Tuning a minibinder against 6-carboxy-5,6,7,8-tetrahydropterin synthase

The binder covers a surface of bacterial 6-carboxy-5,6,7,8-tetrahydropterin synthase that runs from histidine-rich strands, across neighbouring loops, to a helix. It is an 81-residue minibinder whose first helix lies along this surface, with its second and third helices touching at the margins. Every structure and outcome here is computed by prediction rather than measured in an assay.

Target sequence: MNTVKCTRKIHFCAGHRVMNHENKCATAHGHNYYVHLTAEAPQLDSLGRVIDFSVLKEKVGGWIDEHWDHTFLVCEHDKELIQALRSLPRKKEPFICPFNPTAEEIAIYLLREVSPKVLAGSNVMITKVVVHETDNCYAEVSL

Starting binder sequence: GKFYEMQQGFMMINLAYIVNMQIAKARGEKKTVEEFYEEFVEDVEDNFDYYMTEEDDEYDEAYEYMLKFLDKAFAEMKKYQ

Modelled complex:
């Protein structure tokens, strides 16, 4: 059987800051993030698909919309940023990351933590994630 | 579409700069709101340029939106100085 893959692009906007950039020189930034999710399945469905692209958007995209879209991604150790965000009148809570929110770590988290969880019970697996912070700057992680 | 995505980018850049100002203030740094605004304008203009070219039907509308956004953002940033 040939291995067939399909890819869906997901957009979200968020702020973030990377710690460990020589202490207090780091600044917060806002980005439009574009995520490319590549899926595989052992068999195509009855309509000849790996998965319905709308289901990828609903499952992984839905998780992103709920937890990351229109808020900040903040490392749990970045107490200064957490305090600053909590002092502002906001409707959506920042997402407290157990990692430094670089494009690489964001991609790894989507591949390893989010996708298996939201796709649990299906035979579909996300095998590659690409995260663009800008047109020219992106990170890629594969199984 | 891309006009909407551009607008979302503007909003997140604005929030990031308000946060940067709050952190600078908490640290006792002397950077002025005007200095933050100069950097903010550059980031907003880069975001505009990413989404819009003169060939887009929405170019003029998006440009006017950006100018209005910049003025409103400056007024907002002054509240946090």

Each step makes substitutions in the working design, the best binder so far, and is compared with it.

1. The takeaway for M12->E with Y80->K is that predicted binding deteriorates sharply. Binder M12 normally nestles among target C13, A14, H70, T71 and F72, while binder Y80, in the third helix, rests on target L88. The variant cannot be placed reliably on the target. Burying a charge is probably costly, but either substitution could be responsible, and both are discarded.

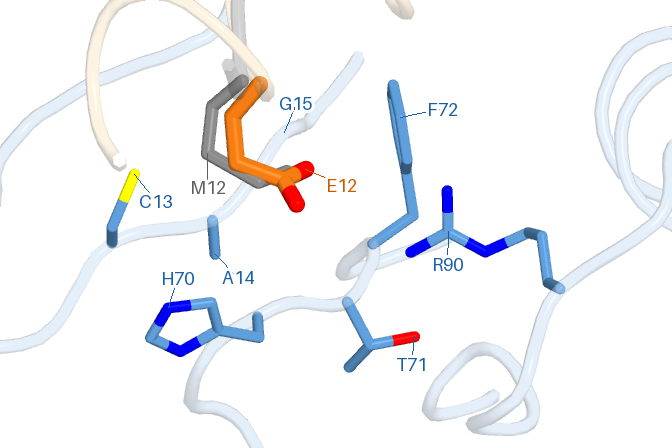
M12->E beside target C13, A14, H70, T71 and F72, with the old side chain gray, the new one orange and target residues blue. These views use one predicted model apiece and draw its polar contacts as dashes; the text follows the consensus of the predictions, so the two can differ.

2. Predicted binding after E55->D is about the same. This position lies in a binder loop, where neither acidic side chain makes a lasting contact with the target, so shortening it presumably matters little. The working design keeps E55.

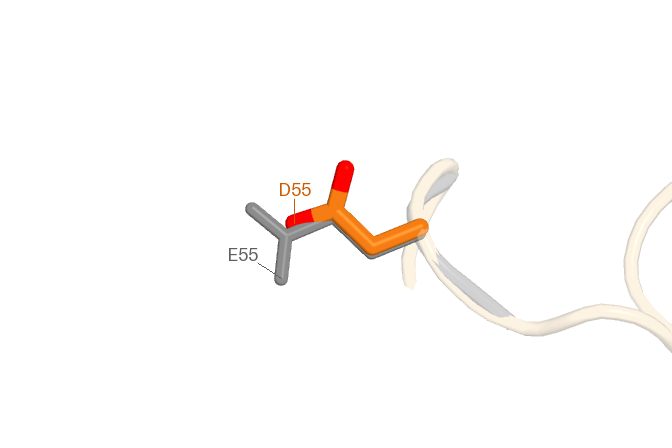
E55->D, with no target residue near enough to be drawn.

3. A16->R makes modelled binding weaker. In the first helix, alanine fits against target A28 and H29, whereas arginine only grazes A28. Binder Q8 and M12 also lose their packing against target H70, and binder E5 against target H11, suggesting that the bulky side chain displaces the helix. A16 stays.

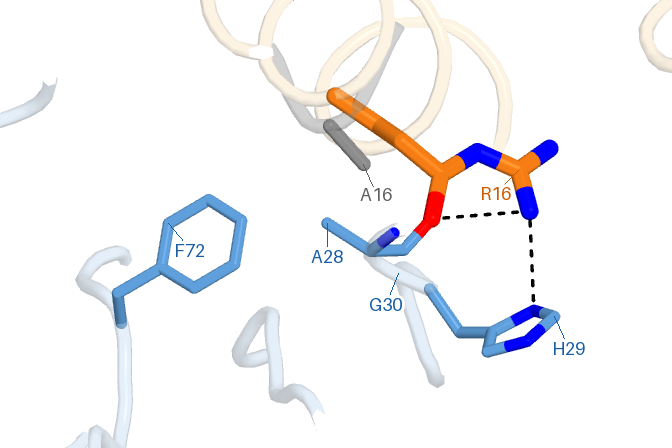
A16->R beside target A28, H29, G30 and F72.

4. Once I23->W is made, the binder is expected to grip the target more loosely than the working design does. Isoleucine, late in the first helix, meets target E80, L81 and A84. Tryptophan keeps E80 but trades the others for target R17 and A26, and binder M12 loses target F72. The ring may be too large to sit against the target helix, and I23 is retained.

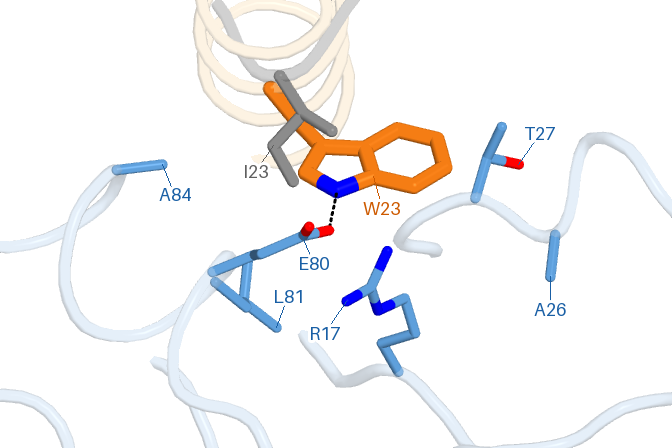
I23->W among target R17, A26, E80, L81 and A84.

5. The variant with I23->W and R27->D shows far poorer predicted binding. Binder R27 ordinarily forms a salt bridge with target E80, although it lies near the like charge of target R17. No dependable bound arrangement emerges for the variant. The loss exceeds that from tryptophan alone, perhaps because aspartate repels target E80. Neither substitution is kept.

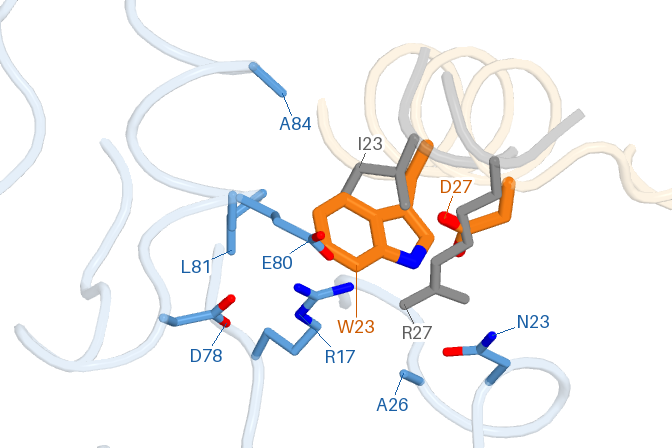
I23->W and R27->D near target R17, D78, E80, L81 and A84.

6. Computed binding to the target, given M12->H, drops steeply. The variant has no trustworthy placement, so its contacts are unknown, but this time the effect belongs to position 12 alone. Flexible, nonpolar methionine probably fits the patch around target C13, A14 and H70 in a way that a rigid, polar ring cannot. M12 remains.

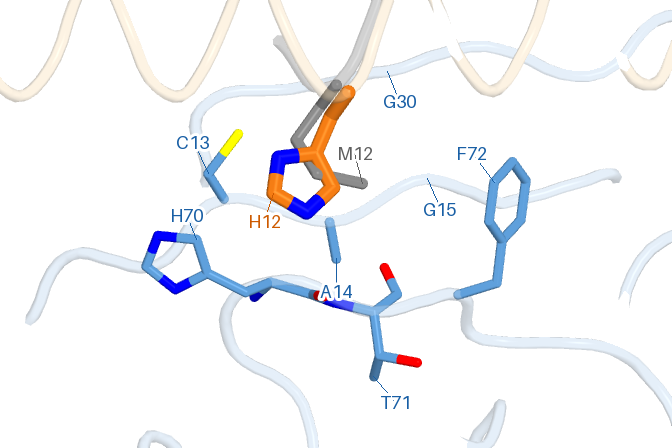
M12->H among target C13, A14, G30, H70 and F72.

7. For N47->E, the takeaway is that predicted binding improves. Asparagine in the second helix only brushes target N32, whereas glutamate forms a hydrogen bond with it. The extra reach seems to outweigh the loss of binder Q8's packing against target H70. E47 joins the working design.

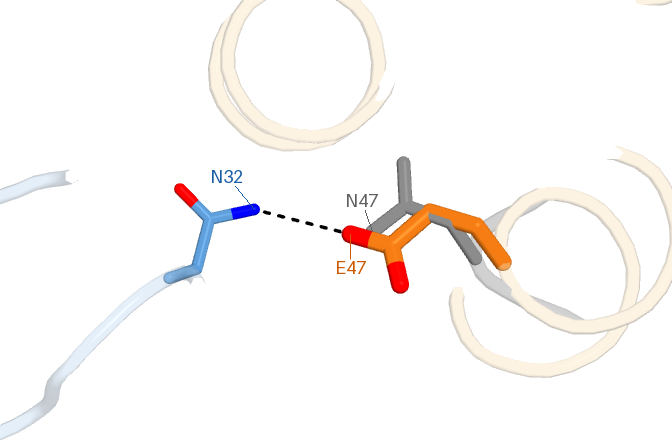
N47->E beside target N32.

8. Modelled binding after N20->T is weaker. From the first helix, asparagine lies against target loop residues T27 and A28 and hydrogen-bonds to the backbone of A28. Threonine skims both and loses the bond, probably because its short, branched side chain does not reach far enough. The working design keeps N20.

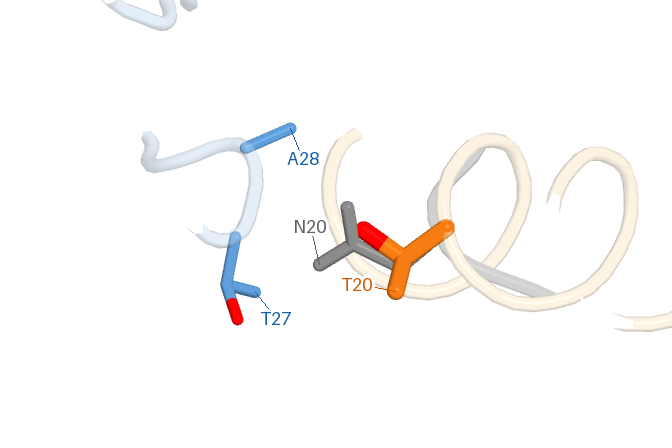
N20->T beside target T27 and A28.

9. E5->D together with Q8->S makes predicted binding stronger. Early in the first helix, aspartate preserves glutamate's contact with target H11 and its hydrogen bonds to target N32 and Y34, though not the packing against Y34. Serine, like glutamine, touches target C13 and hydrogen-bonds to target H70. Binder M12 exchanges target G30 for T71. Shorter side chains may seat the helix better, but neither substitution can be credited alone. Both are carried forward.

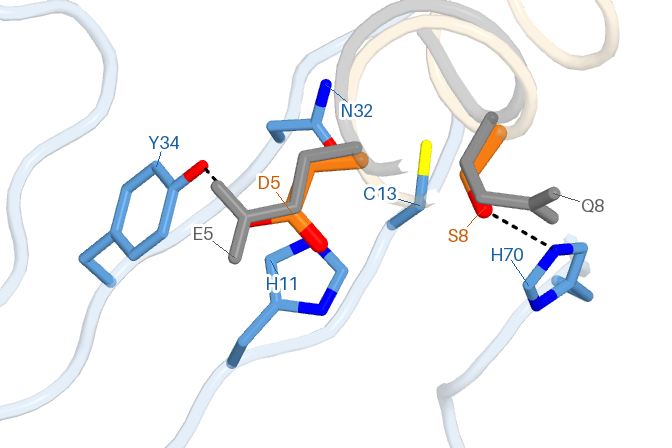
E5->D and Q8->S with target H11, C13, N32, Y34 and H70.

10. Once D5->L is made, the binder is predicted to hold the target much more loosely. Leucine keeps the contact with target H11 and the backbone hydrogen bond to target N32, but cannot replace aspartate's hydrogen bond to target Y34. Binder E47 also loses its bond to N32. This polar network appears to need an acceptor, which both aspartate and glutamate supply. D5 stays.

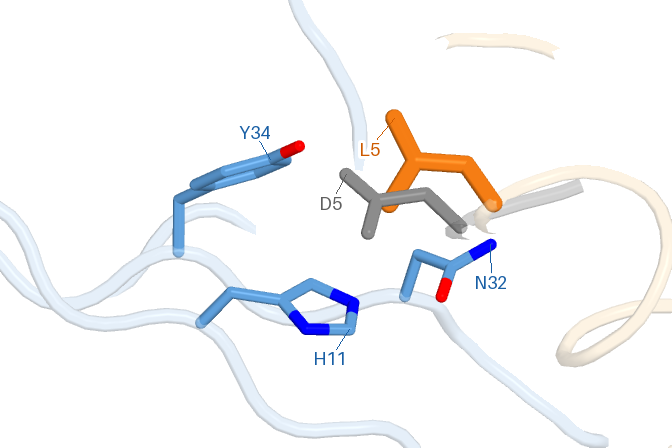
D5->L beside target H11, N32 and Y34.

11. The variant with N20->P and I23->V shows much poorer modelled binding, and no reliable complex is obtained. Proline cannot donate asparagine's hydrogen bond to target A28 and tends to disrupt helices, while valine offers less surface than isoleucine to target L81 and A84. Either could contribute, and both are rejected.

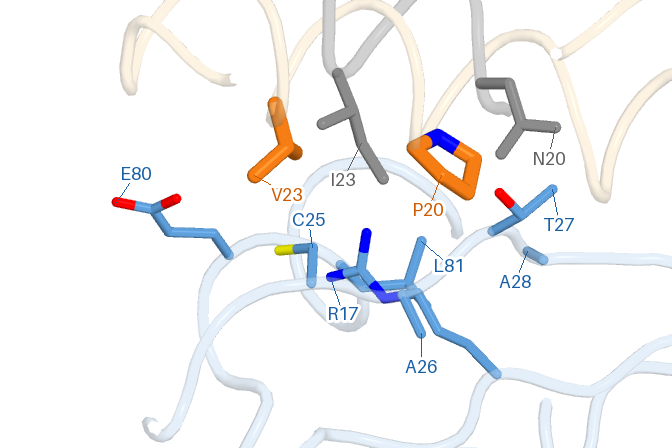
N20->P and I23->V near target R17, T27, A28, E80 and L81.

12. Predicted binding to the target, given N20->R, rises. Arginine preserves asparagine's packing against target T27 and A28 and its hydrogen bond to the A28 backbone. Binder V19 gains target A28 and binder Q22 gains target L88, while binder M12 trades target T71 and F72 for G30. A long, flexible donor may hold the loop while letting the helix settle. R20 enters the working design.

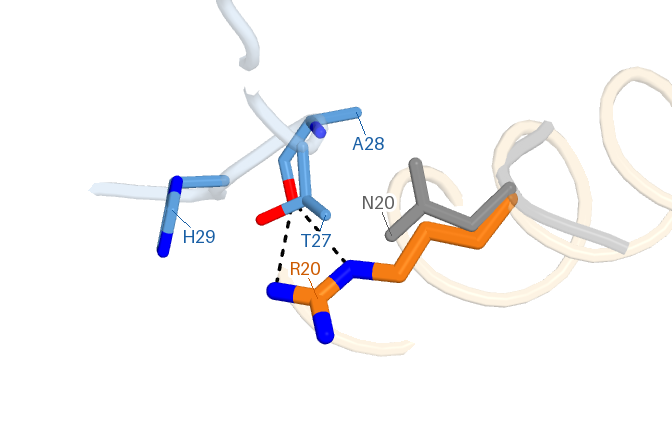
N20->R beside target T27, A28 and H29.

13. The takeaway for S8->L with Y51->D is a large deterioration in predicted binding. Leucine touches target C13 as serine does. In the second helix, however, tyrosine's hydrogen bonds to target N32 and Y34 disappear, and aspartate finds no stable partner. Binder E47 loses its bond to N32 as well. A weakened polar network is a plausible cause, but leucine's bulk may also matter. Both are discarded.

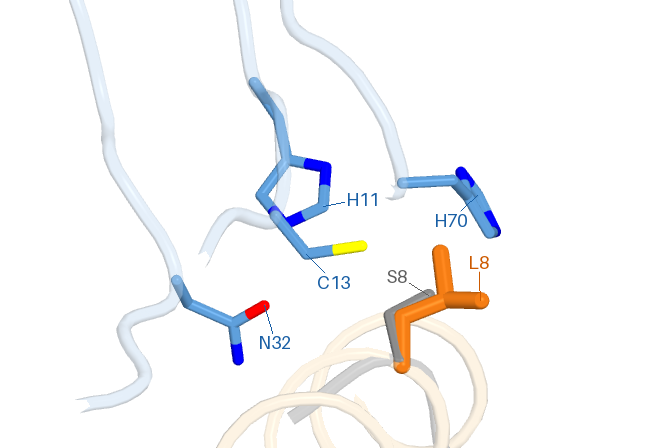
S8->L among target H11, C13, N32 and H70.

14. Computed binding after M6->L with E47->Y is weaker. Methionine and leucine at position 6, in the first helix, both scarcely reach target N32, and tyrosine hydrogen-bonds to N32 as glutamate does. Binder Y50 even gains a hydrogen bond to the backbone of target D135. The contacts do not explain the decline, and M6 and E47 remain.

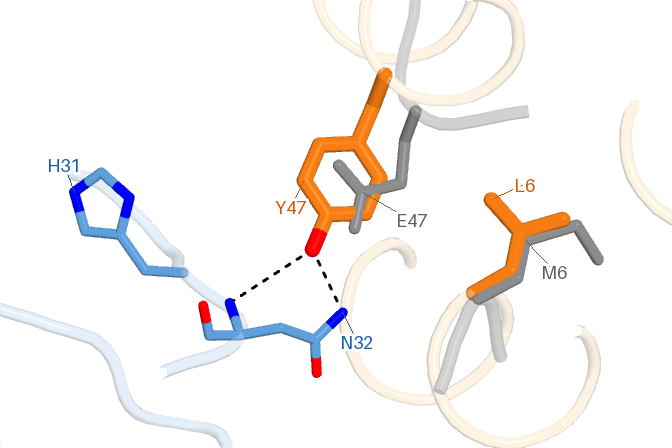
M6->L and E47->Y near target H31 and N32.

15. R27->N with Y50->E makes no appreciable difference to predicted binding. Asparagine replaces the salt bridge to target E80 with a hydrogen bond and removes a positive charge near target R17. In the second helix, glutamate gives up tyrosine's packing against target D135. These effects may be small or may cancel, and the working design is unchanged.

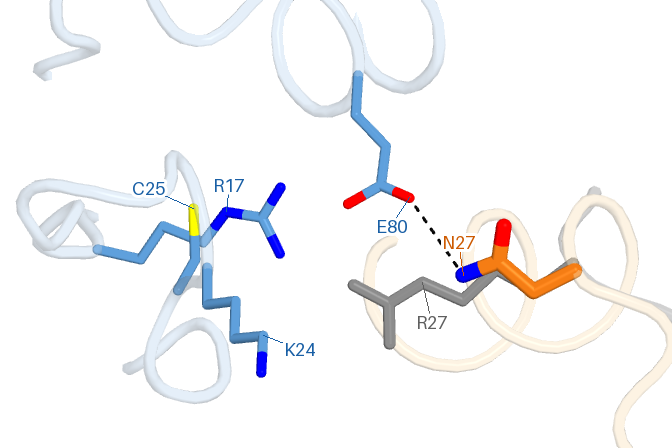
R27->N near target R17, K24, C25 and E80.

16. Once I18->V and R20->T are made, the binder is expected to grip far more loosely than the working design. In the first helix, valine still meets target L88, but threonine loses arginine's contact with target T27 and its hydrogen bond to target A28. Binder M11 and V19 also lose target H70 and A28, respectively. The missing bond echoes step 8, although valine may share responsibility. Neither substitution is kept.

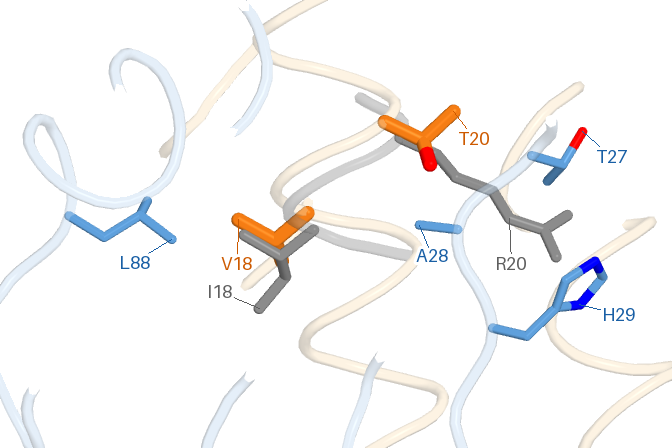
I18->V and R20->T with target T27, A28, H29 and L88.

The best design overall is the one reached in step 12. It carries E5->D, Q8->S, N20->R and N47->E, has a confidently modelled interface, and is predicted to bind far better than the starting binder.

Final binder sequence: GKFYDMQSGFMMINLAYIVRMQIAKARGEKKTVEEFYEEFVEDVEDEFDYYMTEEDDEYDEAYEYMLKFLDKAFAEMKKYQ

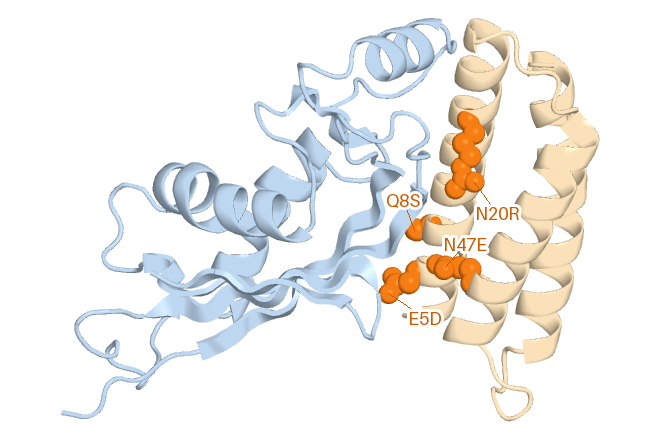
The final complex, with the target pale blue, the binder pale orange and side chains that differ from the start as orange spheres.

The predictions favor a first helix with a closely fitting nonpolar face. It presents flexible M12 to target C13, A14 and H70, small A16 to target A28 and H29, and medium-sized I23 to the target helix. Binder L15 and V19 cover target F72, although neither is varied here.

Around that face, they favor polar side chains with suitable reach. Binder position 20 does best with a donor to the target A28 backbone, with arginine ahead of asparagine. Binder D5, E47 and Y51 supply hydrogen bonds to target N32 and Y34, and small S8 is favored in combination with D5. Binder position 55, and positions 27 and 50 together, tolerate the substitutions tried.

The binder substitutions to avoid, by these predictions, are leucine at 5, a polar replacement such as histidine at 12, bulky residues such as arginine at 16 or tryptophan at 23, and threonine at 20.